# Substitutions in a nanobody against a Devosiaceae response regulator

The starting design was a 123-residue nanobody facing a response regulator from Devosiaceae, possibly a single domain of that protein. All structures and binding effects described here, however plausible, were computed rather than measured.

Target: MTKPNIFEGRRILVIEDDYWIMMDMINELQERGAEIVGPFPTVQKAVEMLEEGPDPDGAILDINVQGLRSYAVADVLKEKKIPFLFATGYDKSEVPAAYEDVPVFQKPVTATQIASVLIGG

Starting nanobody: QVQLVESGGGLAKPGGSLRLSCVATGTSIFIFSTGWYRQAPGKDRELVAEIFGLNVTRYADSVKGRFTISRDDAKNAVYLQMSDLKSEDTAVYYCNIWAASLSDYSSGAEEYWGQGTRVTVSS

Computed backbone of the complex, before any changes:
Amino acid sequence: MTKPNIFEGRRILVIEDDYWIMMDMINELQERGAEIVGPFPTVQKAVEMLEEGPDPDGAILDINVQGLRSYAVADVLKEKKIPFLFATGYDKSEVPAAYEDVPVFQKPVTATQIASVLIGG
Amino acid sequence: QVQLVESGGGLAKPGGSLRLSCVATGTSIFIFSTGWYRQAPGKDRELVAEIFGLNVTRYADSVKGRFTISRDDAKNAVYLQMSDLKSEDTAVYYCNIWAASLSDYSSGAEEYWGQGTRVTVSS
């Protein structure tokens, strides 16, 4: 199982607009030592935070937020070389080719899945 | 249904202070982010100050060091403490909240705006 403090010292950006899903994820991350950046309920608010800094150590993006695809945030994260994953109910075949190298997990996303991407395995 | 009630605006002298309040009424809510925007006559609405999630704050350059935003989740309230007021701070100030209802029917965040409170700074 995942170490109890596997995210210690990590600032993790979360984009999620559903309260219950967001709280479950945040609680799991914080119990394992993470500092949460956000949560952000819109793509625009997350982009604005990334422009202001400081950069997070990793990010978890709901692929759809407020009916919009979170690709604008993904583009900024790629440019800054910040590791991230998508959380969704969609399979990987629905993700544009530009993001084929980005892990996509169906919700609910586990701490093990998050650690495999954000901690480097 | 969530409604925002703003108060605390009015007349101030240059160098003076005002405290704006915005209280959200309605069902039990969770505030994802909240902020104050302002609109001067003939200008576009602009961000003044904002709080995201736990502790991320953002201020317009023109108000940094003079204005402080805060929130009180027990009261579903957000405040803007304005100090060292200047004539260019004259505007209608609007409260903005992204919040979710904690009812059985909805858990997604929605955006709400107040009706505005006027601040006038003149000698």

Numbering runs sequentially along each chain, without an antibody scheme. The binder's CDR1 set Phe30 and Phe32 against the target's helical Tyr19 and Met22. CDR2 reached target Phe40 and a charged helix bearing Lys45, Glu48 and Glu52. CDR3 lay along target Asp17 to Trp20 and also met Pro41, Thr42 and Gln66. Each round began from the best design so far and was judged against it.

## Round 1: Phe32→Met and Ser107→Lys

With Phe32→Met and Ser107→Lys, the binder was predicted to bind less readily. In CDR1, Phe32 had rested against target Asp17, Tyr19, Met22 and Pro41, while Ser107 in CDR3 hydrogen-bonded to target Asp18 and Tyr19. The variant had no reliable pose, and either flexible replacement could have been responsible.

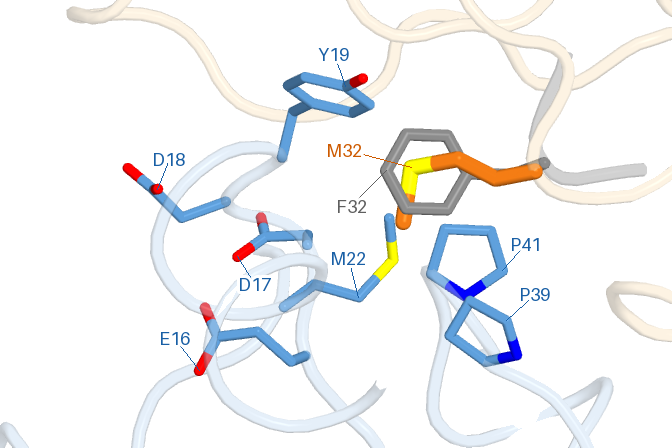
Phe32→Met near target Asp17, Tyr19, Met22 and Pro41, with the old side chain gray, the new one orange and target residues blue. Here and below, any dashes link polar atoms that lie close in one sampled model; a bond that most other predictions lack is treated as absent in the text.

## Round 2: Phe30→Ile

Phe30→Ile gave an inferior binder in the prediction. The ring had lain against target Tyr19 and Met22, and no dependable pose emerged without it. Isoleucine is also hydrophobic, so the site may have needed phenylalanine's reach or flat face.

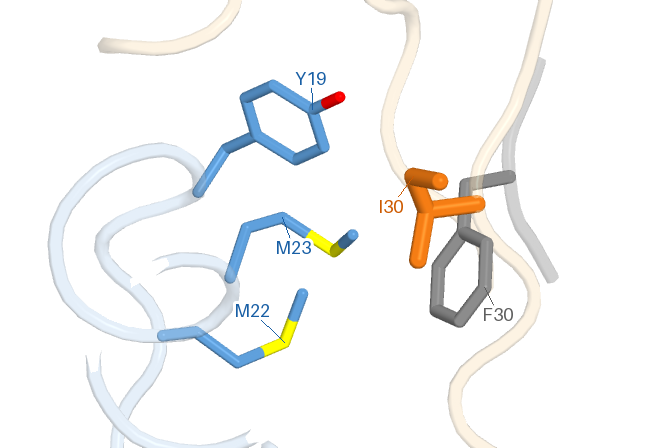
Phe30→Ile beside target Tyr19, Met22 and Met23.

## Round 3: Phe52→Glu

Under Phe52→Glu, computed affinity moved downward. This CDR2 ring had contacted target Phe40 and Lys45. Glutamate might in principle pair with the lysine, but it removed nonpolar surface and brought negative charge near target Glu48, a plausible cost, although the variant's placement was uncertain.

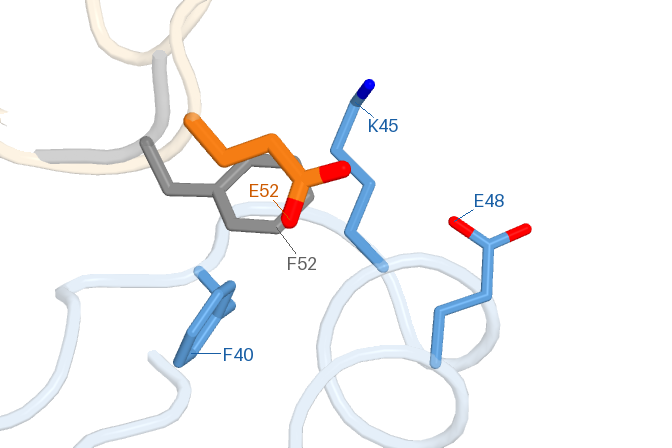
Phe52→Glu near target Phe40, Lys45 and Glu48.

## Round 4: Ser107→Thr

The Ser107→Thr variant's predicted affinity stayed about level, and the substitution was not kept. Serine had hydrogen-bonded to target Asp18, paired backbones with Tyr19 and leaned on Trp20. Threonine retained a hydroxyl but made no consistent target contact, so the contacts did not explain the unchanged result.

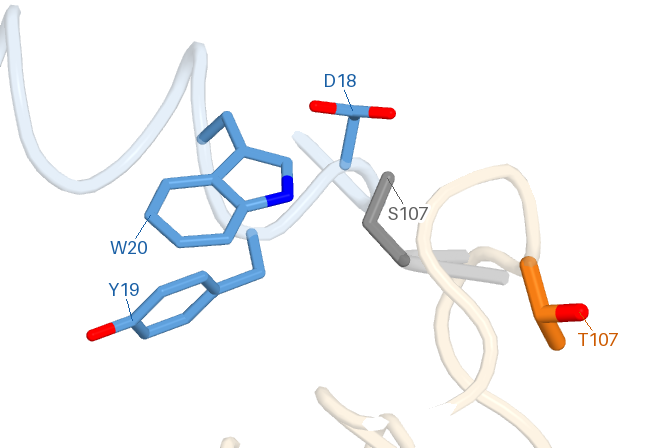
Ser107→Thr beside target Asp18, Tyr19 and Trp20.

## Round 5: Trp98→Phe and Leu102→Ile

Trp98→Phe with Leu102→Ile made the modelled binder looser. In CDR3, Trp98 had spanned target Pro41, Thr42, Lys45 and Gln66, and Leu102 had touched Tyr19. A smaller ring or a shifted branch point could have spoiled the fit, but no trustworthy pose was obtained.

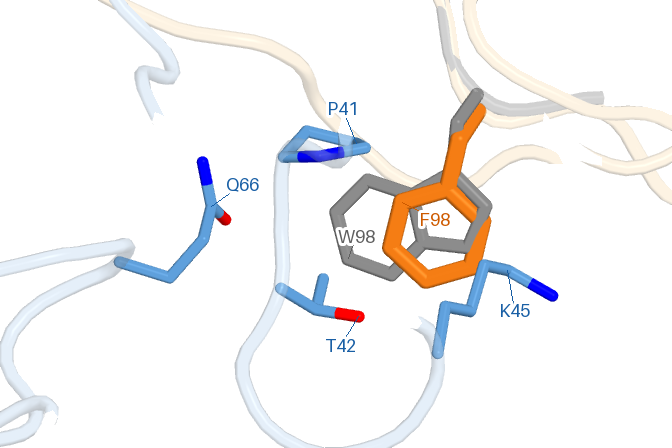
Trp98→Phe among target Pro41, Thr42, Lys45 and Gln66.

## Round 6: Ser33→Met and Ser107→Gly

Carrying Ser33→Met and Ser107→Gly, the binder was expected to bind more readily, and both were kept. Met33 in CDR1 preserved serine's contact with target Lys45 and reached Pro41 as well. Gly107 gave up target Asp18 and Trp20 but held the backbone bond to Tyr19.

Elsewhere, binder Leu102 and Tyr105 engaged target Trp20, while binder Phe52 left Lys45 and Arg58 approached that like charge. Methionine's added nonpolar surface may have helped, but its effect was not separated from glycine's.

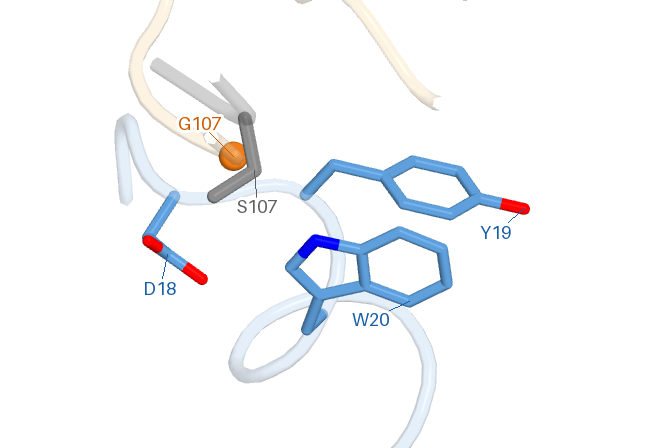
Ser107→Gly beside target Asp18, Tyr19 and Trp20.

## Round 7: Gly108→Asn and Ala109→Lys

With Gly108→Asn and Ala109→Lys installed, the binder was predicted to be far inferior. In CDR3, Gly108 had only grazed target Asp17 and Asp18, whereas Ala109 hydrogen-bonded through its backbone to Asp17 and Gln66. Lysine may have crowded that close approach, though the variant's pose was unresolved and asparagine could have contributed.

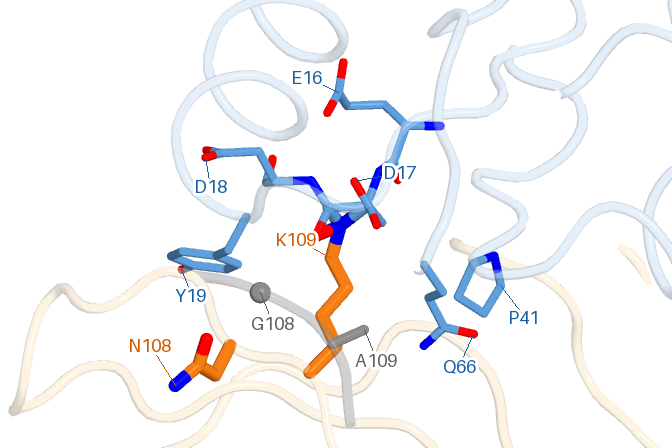
Gly108→Asn and Ala109→Lys near target Asp17, Asp18, Pro41 and Gln66.

## Round 8: Phe30→Met and Gly108→Pro

Under Phe30→Met and Gly108→Pro, modelled affinity fell sharply, and no convincing pose remained. The pair removed the ring facing target Tyr19 and Met22 and constrained the CDR3 backbone beside Asp17. Either change could have been costly.

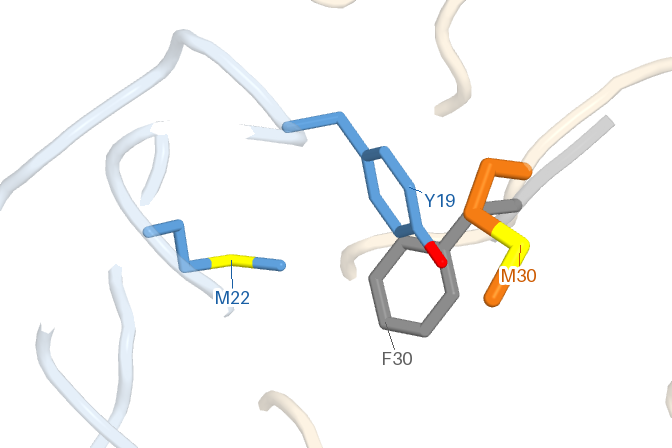
Phe30→Met beside target Tyr19 and Met22.

## Round 9: Gly53→Pro

The Gly53→Pro variant's computed affinity roughly matched the best design so far, and glycine was retained. In CDR2, proline turned a glancing contact with target Pro39 into packing, but binder Leu54 lost that residue and its backbone bond to Gly38 while gaining Ile36. Binder Tyr37 also gained a hydrogen bond to target Lys45. Gains and losses apparently balanced.

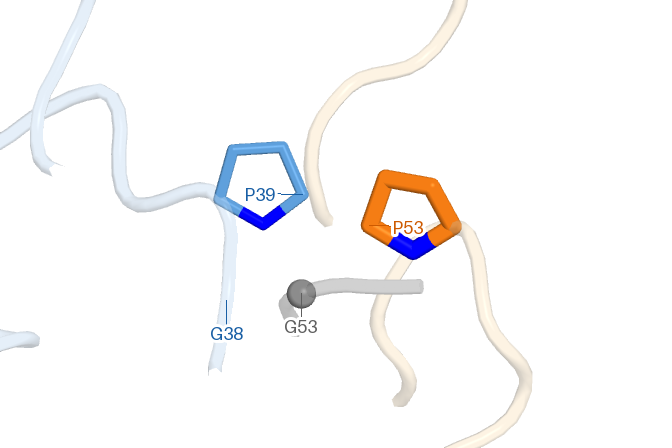
Gly53→Pro near target Gly38 and Pro39, with the old binder laid onto the new pose.

## Round 10: Arg58→Thr and Ser106→Glu

Arg58→Thr with Ser106→Glu made the binder much looser by prediction. Arg58 in CDR2 had formed salt bridges with target Glu48 and Glu52, which short, neutral threonine could not replace. Ser106 in CDR3 had merely brushed target Trp20. The lost charge pairing was the likelier cause, but it was not isolated, and the variant could not be placed reliably.

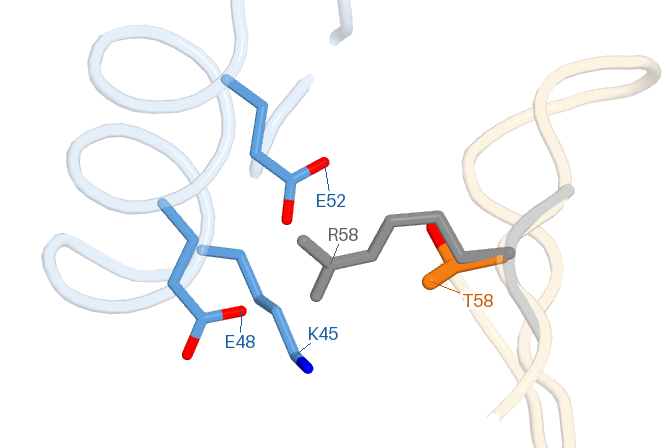
Arg58→Thr near target Lys45, Glu48 and Glu52, with the variant laid onto the earlier design's pose.

## Round 11: Phe30→Leu and Ala100→Leu

Bearing Phe30→Leu and Ala100→Leu, the binder was expected to bind far less readily. Both positions faced target Tyr19, Phe30 closely and Ala100, in CDR3, only marginally. Without a credible pose, loss of the ring could not be distinguished from crowding by Leu100.

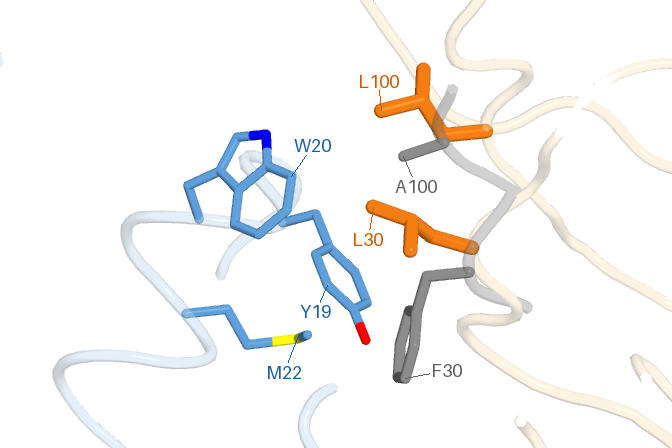
Phe30→Leu and Ala100→Leu near target Tyr19, Trp20 and Met22.

## Round 12: Gly108→Arg

Gly108→Arg produced a superior binder in the model and was carried forward. Where glycine had scarcely met the target's acidic loop, arginine formed a salt bridge with Asp17. This new charge pair probably outweighed the loss of binder Tyr105's hydrogen bond to target Trp20. Position 108 evidently did not require glycine.

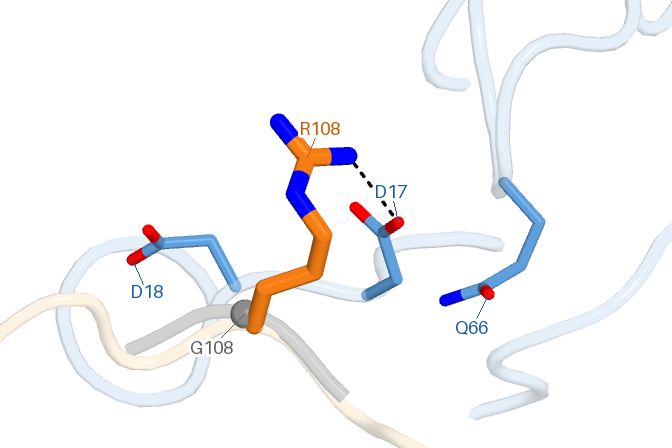
Gly108→Arg near target Asp17, Asp18 and Gln66.

## Round 13: Phe32→Ala and Tyr105→Glu

Under Phe32→Ala and Tyr105→Glu, predicted affinity dropped steeply, leaving the pose in doubt. Alanine was presumably too small to fill the space among target Asp17, Tyr19, Met22 and Pro41. Glutamate also displaced a CDR3 ring that had lain against target Trp20, so either loss could have mattered.

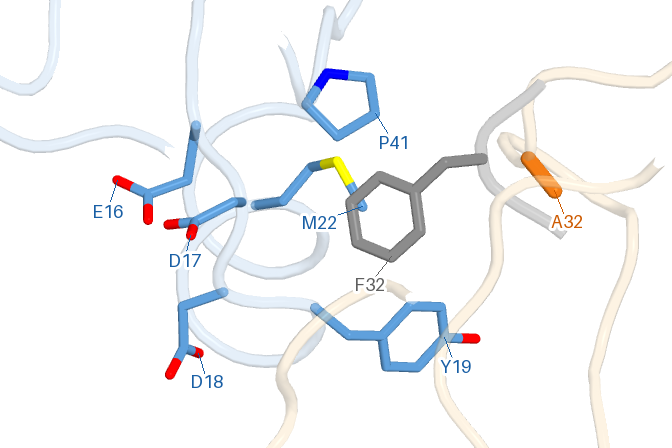
Phe32→Ala among target Asp17, Tyr19, Met22 and Pro41.

## Round 14: Phe32→Gly and Leu102→Ile

With Phe32→Gly and Leu102→Ile, computed affinity sank far below the best design so far. Glycine removed the CDR1 side chain entirely, and isoleucine reshaped the one touching target Tyr19. No firm pose resulted. The pattern suggested a need for Phe32, although it was never replaced alone.

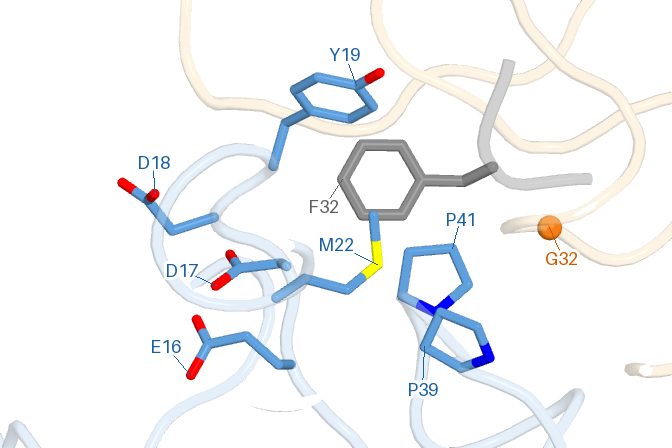
Phe32→Gly among target Asp17, Tyr19, Met22 and Pro41.

## Round 15: Arg108→Tyr and Ala109→Tyr

Arg108→Tyr with Ala109→Tyr left the modelled binder much looser, with no settled pose. The first removed the charge paired with target Asp17. The second put a large ring where alanine had nestled against target Pro41, possibly disturbing the backbone bonds to Asp17 and Gln66.

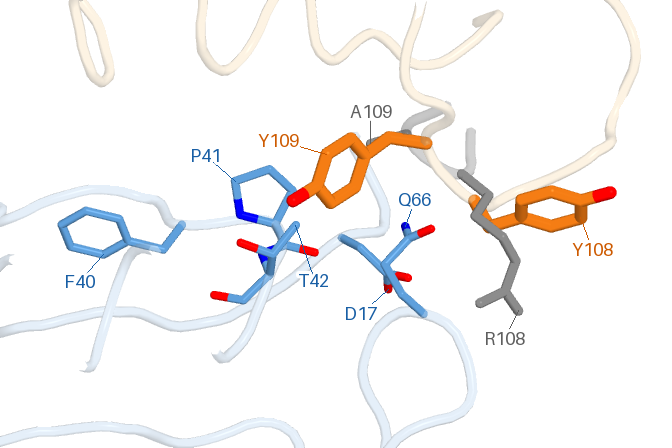
Arg108→Tyr and Ala109→Tyr near target Asp17, Pro41 and Gln66, with the variant laid onto the earlier design's pose.

## Round 16: Val56→Asn and Gly107→Thr

Given Val56→Asn and Gly107→Thr, the binder was predicted to bind more readily, and both were kept. Position 56 in CDR2 had no persistent target contact before or after. Thr107 kept the backbone bond to target Tyr19, hydrogen-bonded to Asp18 and packed against Trp20. Binder Leu54 gained target Ile36, while Trp98 lost Pro41.

Threonine's contacts offered a plausible explanation, yet it had brought no gain over serine in round 4. Its value may have depended on the surrounding sequence, and an indirect effect of Asn56 remained possible.

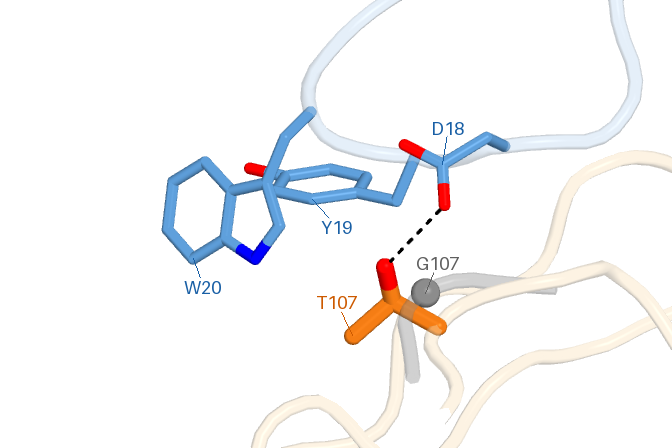
Gly107→Thr beside target Asp18, Tyr19 and Trp20.

## Round 17: Ala109→Asn

With Ala109→Asn installed, the binder was expected to be far inferior. Alanine had sat against target Pro41 while its backbone bonded to Asp17 and Gln66. The variant lacked a dependable pose, but this lone substitution suggested little room for a larger side chain, consistent with the lysine and tyrosine variants.

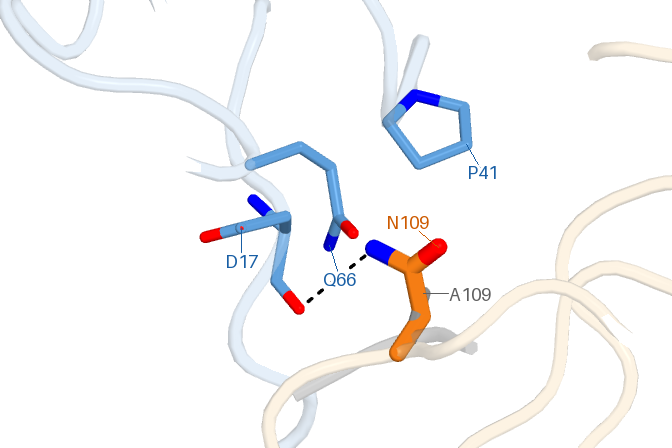
Ala109→Asn near target Asp17, Pro41 and Gln66.

## The final design

The best design came from round 16 and differed from the start by Ser33→Met, Val56→Asn, Ser107→Thr and Gly108→Arg. It was predicted to bind far better than the starting nanobody, with moderate confidence in the modelled interface.

Final nanobody: QVQLVESGGGLAKPGGSLRLSCVATGTSIFIFMTGWYRQAPGKDRELVAEIFGLNNTRYADSVKGRFTISRDDAKNAVYLQMSDLKSEDTAVYYCNIWAASLSDYSTRAEEYWGQGTRVTVSS

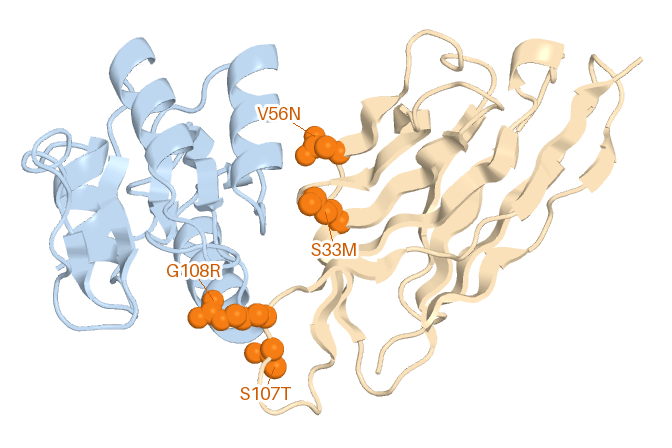
The final complex, with the target pale blue, the binder pale orange and side chains that differ from the start as orange spheres.

## What the target wants from a binder

The predictions favored aromatic side chains at binder positions 30 and 32, over target Tyr19 and Met22, and at 52, against Phe40. They also favored arginine at 108, opposite target Asp17, beside a small alanine at 109 that let the backbone approach closely.

Evidence from paired substitutions was less direct. It supported Arg58 against target Glu48 and Glu52, Trp98 against Thr42 and Gln66, Leu102 against Tyr19, and Met33 over Pro41 and Lys45. Position 107 accepted serine, glycine or threonine, and in the final design threonine joined target Asp18, Tyr19 and Trp20.

The predictions argued against replacing the CDR1 rings with aliphatic or tiny residues, placing an acid at 52, removing the arginines that faced the target's carboxylates, and enlarging Ala109.